The target is a NIPSNAP domain-containing protein from Gammaproteobacteria.

Target sequence: MATYHLRRYFLASDDATIAYLDIWHAHVASLAALNIATEGFFTVAERPREIVALLRFAEGANPEQAICDYMASPGFTQDMVGFDMTQIKHVEVQTLSPSVGSPLT

Starting nanobody (VHH), numbered sequentially along the chain: QLQLVETGGGLVKPGGSLRLSCVVSGFTLPPFNMAWVRQAPGKELEWVSSIYPALGQIYYEDSVKGRFTISTDNAKNTLYLQMSSLKPEDTAVYYCARGQYFGIDLDYWGQGTQVTVSS

The predicted pose of the binder on its target:
């Protein structure tokens, strides 16, 4: 069974949220290049400045190391060109394992 | 294990300069963001400067802009704060701190180095 991250990004402004949501189209490919699948990225109706992403790591991967490698990668850097990093106020990460019978495995 | 060790503090006259260093171990500077934070006697912690190495973005607190310069030497795993035109109000313990890849939260701190600006 694979390991997952539920990642919640809290943005400082509506404009930053729109910009970072657009960047997530590029992140899908740049994450995939490091064998990290994006199961989805989402807005949150009750919290319009929050973006949620569900990532799937390869079986046997260390998620912390895989994210560290991704954040140091040229793909991540290219995706983030022109984005003000202070506009991401914080990120919450939960590590998930599929439960028996869950559609995601 | 993670360690951050500040050096380079000391006593300096107003108008003088100091260069603070922070040697890190147990992680590499890219991709982690880094900050300098100071605490004057009897005061709250005050953020001074941050560097986000993925894009080379650098930020300063208003009172130090033009006088302080944050930088890294990734080959030496070292963060620097070059301080110039020092004023008595810059007197503080200066801490080096690590953040995560995003955000402004700081999760690991050094022990601090004392900077005293006095006649």
């Amino acid at each position: 069974m694979a390991t997952y991250h539920l990642r919640r990004y809290f943005l400082a402004s509506d404009d930053a949220t729109i910009a970072y949501l657009d960047i997530w189209h590029a992140h899908v490919a740049s994450l995939a290049a490091l064998n990290i699948a994006t199961e989805g990225f989402f807005t949150v109706a009750e919290r319009p400045r929050e973006i949620v992403a569900l990532l799937r790591f390869a079986e046997g991967a260390n998620p912390e190391q895989a994210i560290c490698d991704y954040m140091a990668s040229p793909g991540f850097t290219q995706d983030m060109v022109g984005f003000d990093m202070t506009q991401i106020k914080h990120v919450e990460v939960q590590t998930l394992s599929p439960s028996v019978g869950s559609p995601l495995t | 294990q993670l360690q951050l060790v500040e050096t380079g503090g000391g006593l300096v006259k107003p108008g003088g300069s100091l260069r603070l260093s922070c040697v890190v171990s147990g992680f590499t500077l890219p991709p982690f963001n880094m900050a300098w934070v100071r605490q004057a006697p009897g005061k709250e912690l005050e953020w001074v400067s941050s560097i986000y190495p993925a894009l080379g973005q650098i930020y300063y607190e208003d009172s130090v802009k033009g006088r302080f310069t944050i930088s890294t030497d990734n080959a030496k795993n070292t963060l620097y704060l070059q301080m110039s035109s020092l004023k008595p109000e810059d007197t503080a313990v200066y801490y080096c701190a690590r953040g995560q890849y995003f955000g402004i939260d700081l999760d690991y701190w050094g022990q601090g180095t004392q900077v005293t600006v006095s006649s």

All structures here are computer models, and every effect on binding is predicted from them rather than measured.

The first candidate pairs P31L in CDR1 with L55H in CDR2, and it ranks lower than the starting design. The binder's P31 rests against target helix residues C68, M71 and A72, while its L55 meets target T77, M80 and M85. The mutant cannot be placed reliably, so its contacts are unknown and either change could be responsible. The starting design remains the current lead.

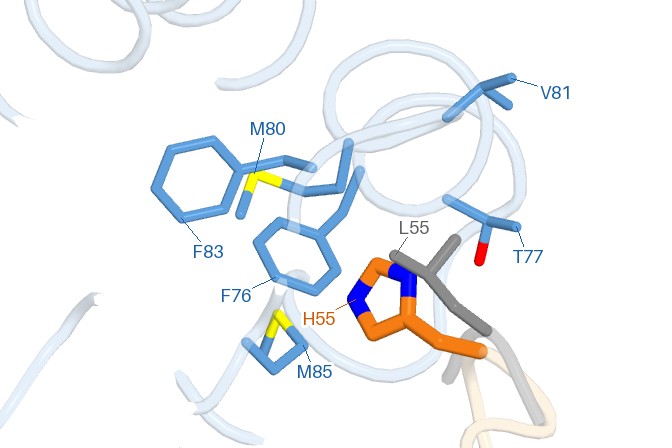
L55H overlaid on the earlier pose, with the old side chain gray, the new one orange, and target residues including T77, M80 and M85 blue. Throughout, dashed lines are the polar contacts of just the one model drawn; a bond that most other predictions lack is treated as absent in the text.

With P31M, Q57L and Y59N, computed binding goes down. In the lead's CDR2, Q57 hydrogen-bonds to the target backbone at F83 and M85, and Y59 bonds to target D84. No dependable pose emerges, but a leucine side chain cannot form such bonds, and asparagine may fall short of tyrosine's reach.

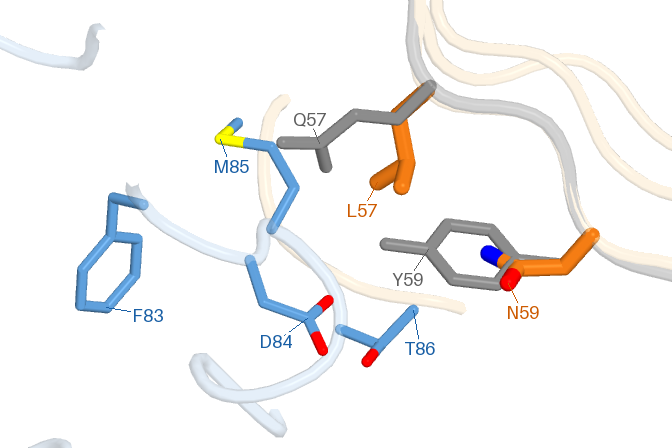
Q57L and Y59N overlaid on the earlier pose, beside target F83, D84, M85 and T86.

Q100S, a single mutation in CDR3, is inferior by the score. Q100 has no lasting contact with the target and the serine variant's placement is uncertain, so the contacts do not explain the loss.

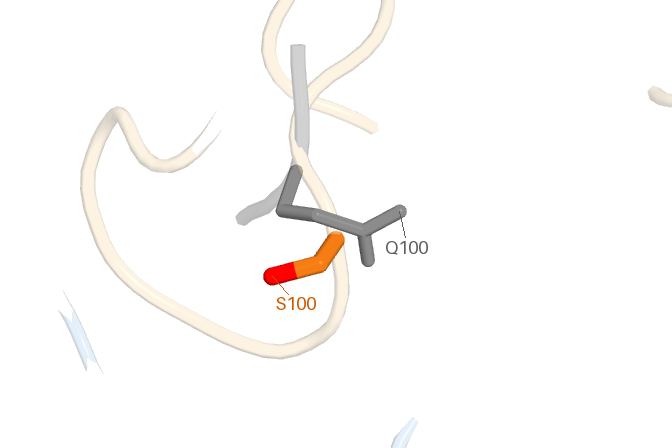
Q100S, with no target residue near enough to be drawn.

Y52L in CDR2 ranks lower. The tyrosine lies against target M85 and T86, whereas the leucine variant has no clear binding mode. Leucine is also hydrophobic, which suggests that the flat ring or its hydroxyl matters here.

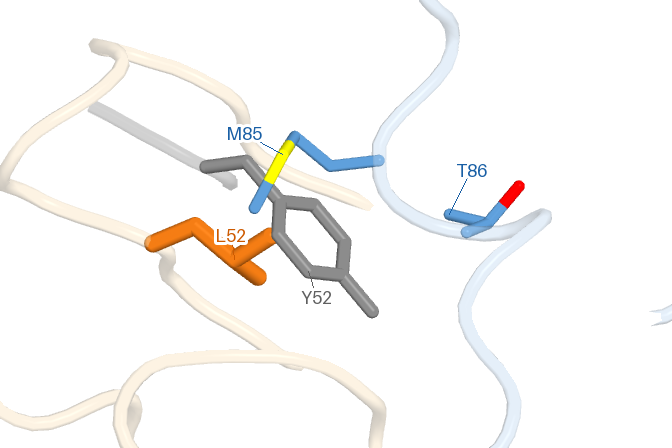
Y52L next to target M85 and T86.

Combining P31V, L55I and Q57K sends computed binding down. Valine and isoleucine keep nonpolar groups at positions facing the target helices, but branch close to the backbone. Lysine puts a charge where glutamine bonds to the target's main chain. Without a trustworthy pose, shape and charge effects cannot be separated.

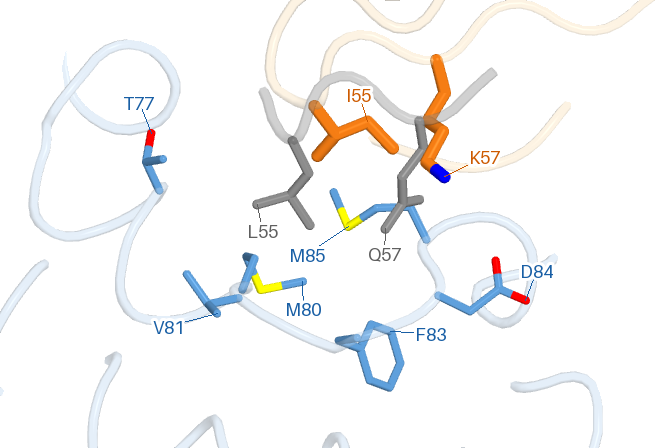
L55I and Q57K among target T77, M80, F83 and M85.

The candidate carrying A54W and I104T is inferior by the score, and its new contacts are unresolved. The binder's small A54 touches target F76, where tryptophan may not fit. Its I104 bonds to target K89 backbone to backbone, which threonine could in principle still do.

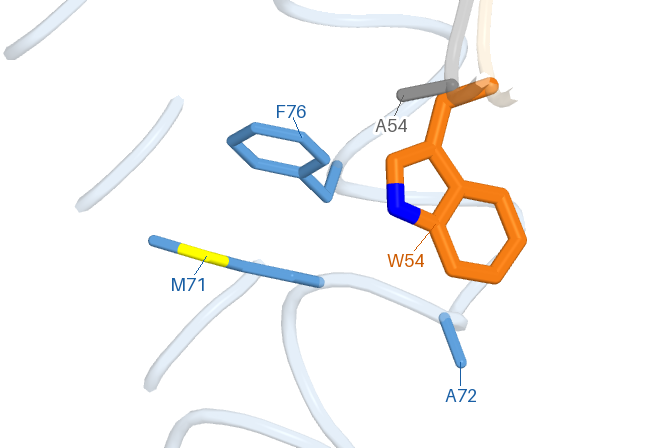
A54W near target M71, A72 and F76.

Y52T together with A54H ranks lower. These mutations remove the ring that covers target M85 and T86 and add one beside target F76. Lost packing and crowding are both plausible, though the model offers no firm pose to decide between them.

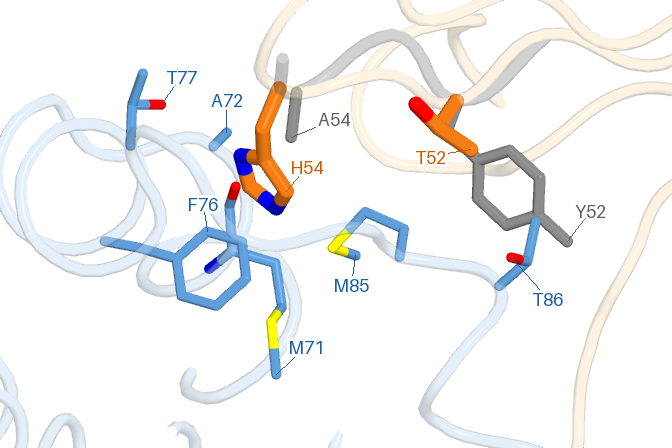
A54H and Y52T overlaid on the earlier pose, with target M71, F76, M85 and T86.

Computed binding falls with Y59S. The tyrosine both bonds to target D84 and leans on T86. Serine keeps a hydroxyl but is probably too short to do the same work, and the variant finds no convincing fit.

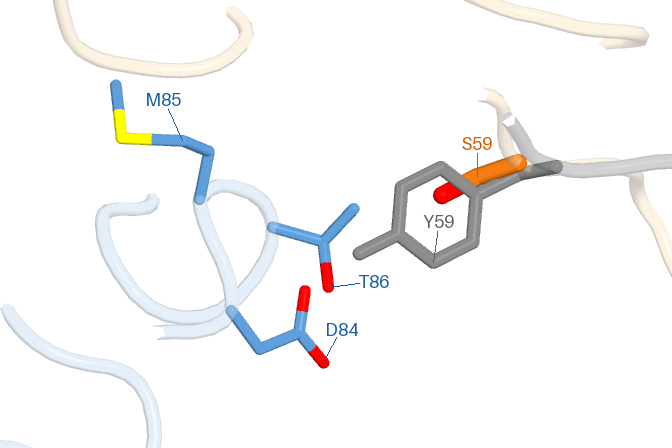
Y59S beside target D84, M85 and T86.

Y52M plus Q57N is inferior by the score, with no well-defined pose. Both original residues touch target M85. Methionine trades a rigid ring for a flexible chain, and asparagine's shorter reach may leave its amide too far from the target backbone.

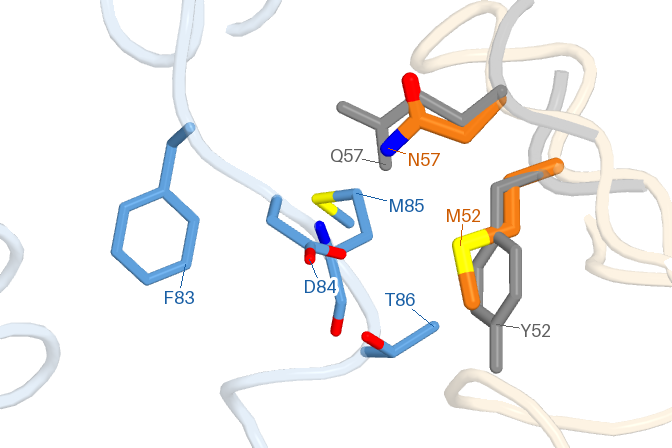
Q57N and Y52M overlaid on the earlier pose, near target F83, M85 and T86.

With L55N, computed binding goes up. Leucine only packs against target T77, M80 and M85. Asparagine keeps contact with M80 and M85 and adds hydrogen bonds to the target backbone at M80 and F83. Elsewhere, binder F32 reaches target C68 and binder I104 reaches target T86, while Q57 stops packing against target M85.

The likely lesson is that a patch lined with methionines can still offer free backbone groups to a small amide. This candidate becomes the current lead.

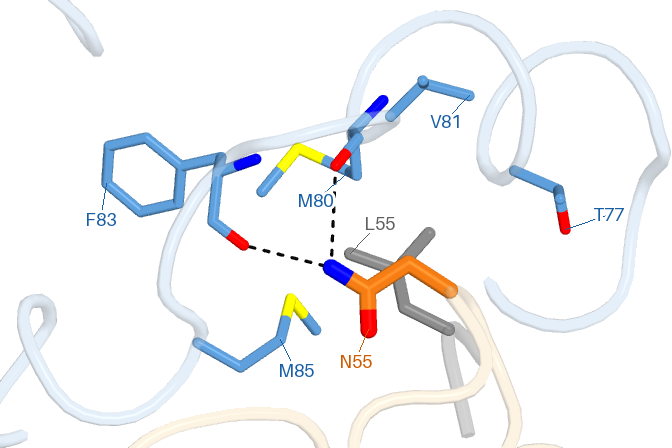
L55N among target T77, M80, F83 and M85.

Y52F with N55L ranks far lower than the current lead and cannot be positioned reliably. Restoring leucine removes the amide that bonds to target M80 and F83. The drop seems larger than that reversal alone would give, hinting that the hydroxyl of binder Y52 also contributes.

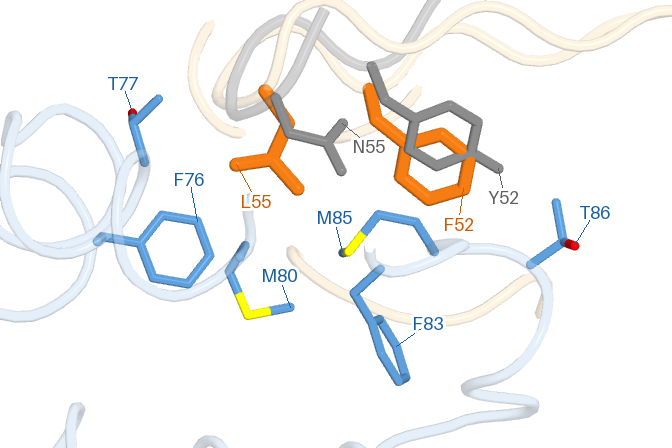
N55L and Y52F with target M80, F83, M85 and T86.

For the CDR3 mutations Q100S, I104S and D107E, computed binding drops steeply. Of the residues replaced, only I104 steadily touches the target, at T86. The variant's own contacts are undetermined, leaving the size of the loss unexplained.

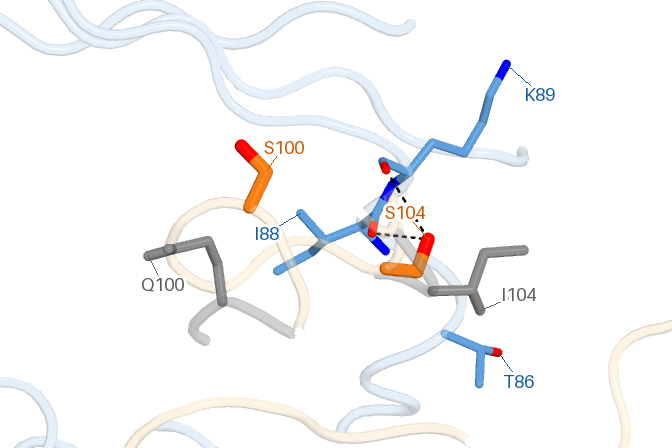
I104S and Q100S near target T86, I88 and K89.

A candidate with Y52G, F102V and G103H is greatly inferior by the score. In the lead, F102 sits among the target's hydrophobic M71, F76, M85, I88 and V91, and G103 makes backbone bonds with target M85 and I88. No credible pose results. Removing aromatic rings probably costs packing, and histidine may obstruct the close approach that glycine allows.

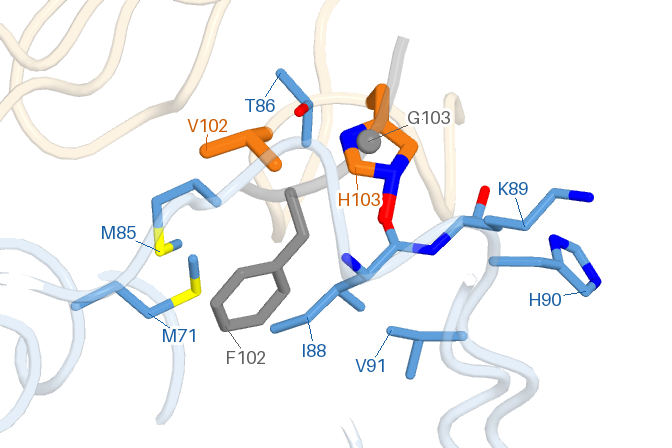
F102V and G103H with target M71, M85, I88 and V91.

Y101T and F102R together rank much lower. The binder's Y101 lies on target I67, C68 and M71, a surface threonine could hardly cover. Arginine would bring a charge into the mostly nonpolar site of binder F102. Both explanations are inferences, since the mutant's orientation is unclear.

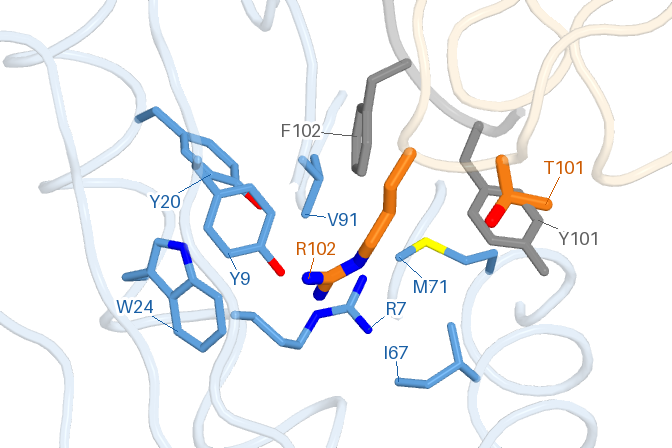
F102R and Y101T overlaid on the earlier pose, with target R7, Y9, I67, M71 and V91.

Computed binding goes down sharply with A54N and Q57H. The lead's A54 touches target F76 and bonds through its backbone to target T77, while Q57 bonds to the target backbone at F83 and M85. The model settles on no arrangement, but asparagine may crowd the helix and histidine may miss glutamine's bonding geometry.

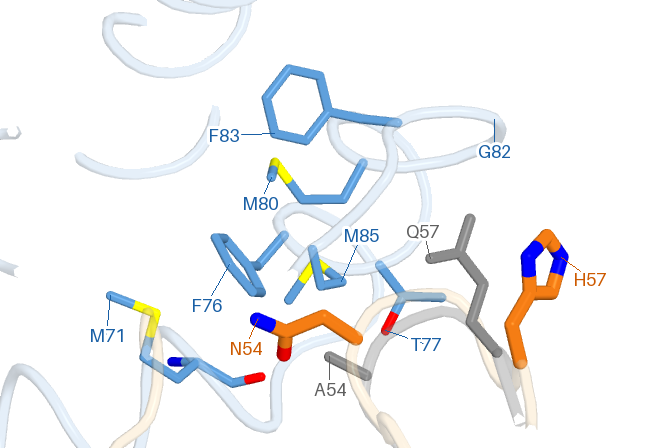
Q57H and A54N overlaid on the earlier pose, beside target F76, T77, F83 and M85.

The combination of P30I, Q100S and I104S is superior by the score. Neither P30 nor Q100 holds a steady contact, but I30 now touches target C68, and S100 packs against target H90 while hydrogen-bonding to it and to the V91 backbone. S104 keeps isoleucine's contact with target T86, bonds to the backbone of T86 and I88, and pairs its own backbone with target I88 and K89.

Binder A54 also gains target M71, and binder Y59 gains packing and a backbone bond at target M85. In exchange, binder P31, F32 and Y52 lose target A72, C68 and T86, respectively.

Small hydroxyl side chains plausibly let CDR3 lie close along the target strand. Yet the same serines rank far lower when accompanied by D107E instead of P30I, so P30I may help, D107E may hurt, or both. All three mutations pass into the current lead.

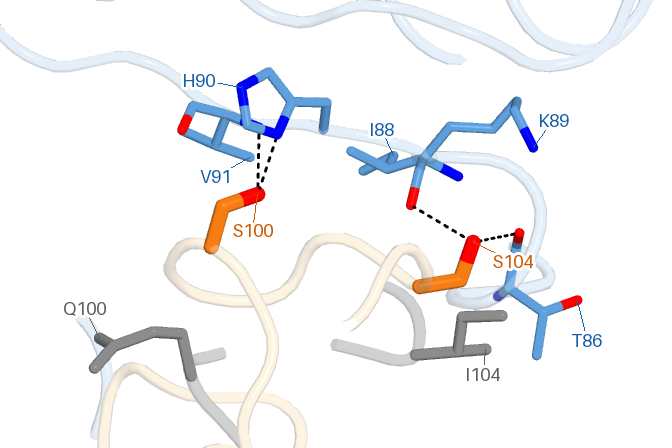
I104S and Q100S along target T86, I88, K89, H90 and V91.

L29I with F102L ranks far higher. Position 29 in CDR1 makes no stable target contact before or after. L102 keeps phenylalanine's contacts with target M71, M85 and I88 but gives up Y9 and V91. A smaller hydrophobic residue may let the loop seat more comfortably, although the contacts alone do not explain so large a gain, and I29 could act by shaping CDR1. Both mutations are carried forward.

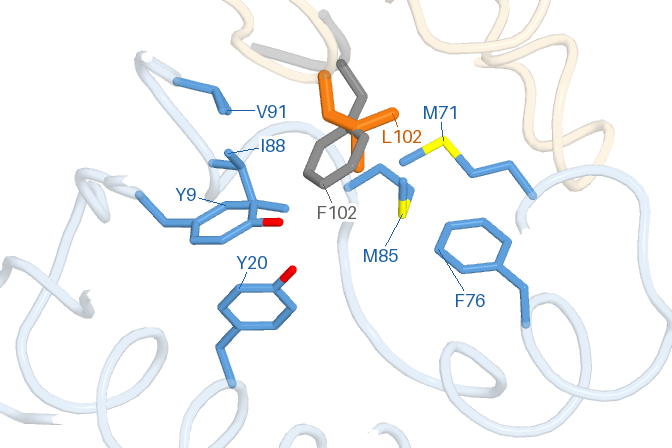
F102L among target Y9, M71, M85, I88 and V91.

With A54H, Q57W and G103Q, computed binding falls a long way, and the pose becomes uncertain. The lead's A54 meets target M71 and F76, its Q57 meets M85, and its G103 just grazes the target from I88 to V91. Every replacement is larger, so crowding is a reasonable guess.

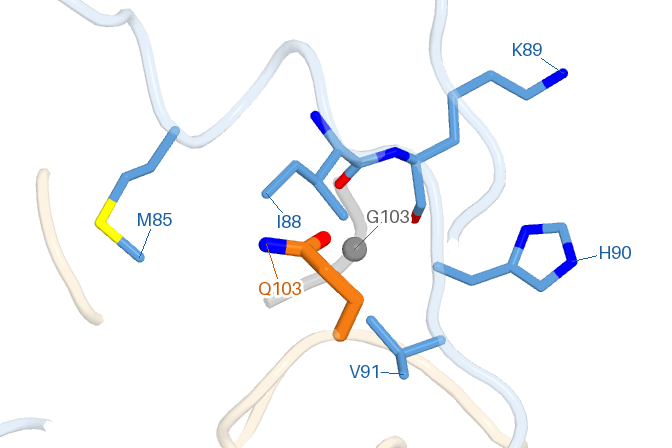
G103Q beside target I88, K89, H90 and V91.

S100G is markedly inferior by the score and yields no reliable complex. Glycine removes the side chain that engages target H90 and the V91 backbone, and it may also loosen the loop. This single mutation supports a role for serine in the current lead, even though Q100S alone lowers computed binding in the starting design.

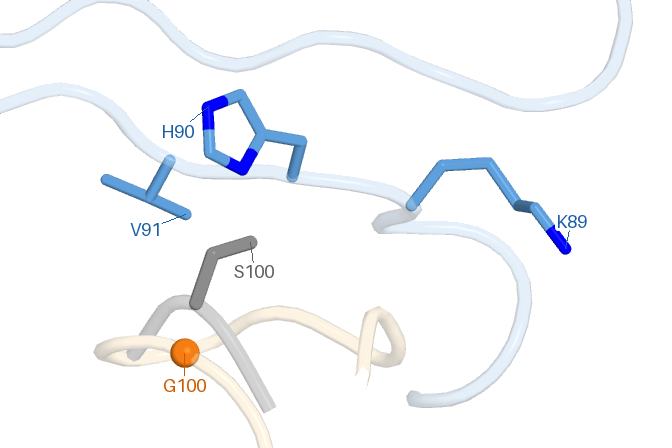
S100G next to target K89, H90 and V91.

The best design overall carries L29I, P30I, L55N, Q100S, F102L and I104S. It ranks far higher than the start, and its interface is predicted with confidence.

Final sequence: QLQLVETGGGLVKPGGSLRLSCVVSGFTIIPFNMAWVRQAPGKELEWVSSIYPANGQIYYEDSVKGRFTISTDNAKNTLYLQMSSLKPEDTAVYYCARGSYLGSDLDYWGQGTQVTVSS

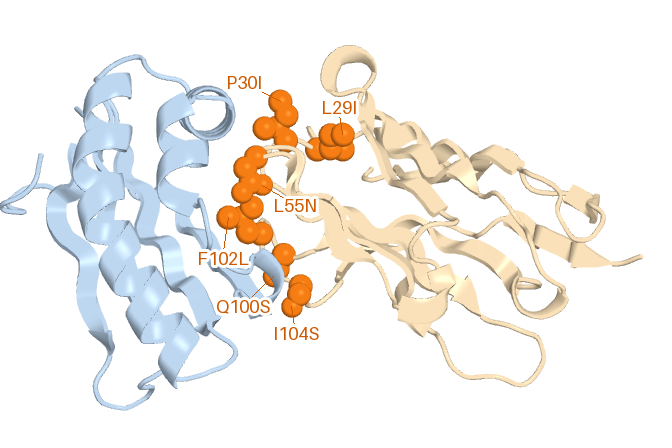
The final complex, with the target pale blue, the binder pale orange, and side chains that differ from the start as orange spheres.

For this target, the predictions favor a CDR3 that combines hydrophobic packing with close hydrogen bonding. Binder L102 fits against target M71, M85 and I88, while serines at 100 and 104 bond along the target from T86 to V91. These residues arrive in combinations and are best kept with their partners, I29 and I30. Nearby, binder Y101 now covers target V91 and V93, and binder D105 forms a salt bridge with target K89.

In CDR2, the predictions favor tyrosines at 52 and 59 and glutamine at 57 around target M85, with a small alanine at 54 against target M71 and F76. Asparagine is preferred to leucine at 55, although in the final model it packs against target F76 and T77 without its earlier hydrogen bonds. In CDR1, T28 and P31 rest on target C68.

The changes to avoid are replacing binder Y52, shortening Y59, and removing the S100 side chain once it engages the strand. Bulk at binder positions 54 or 103 and a positive charge at 102 also look unfavorable for predicted binding, though that evidence comes only from combined mutations.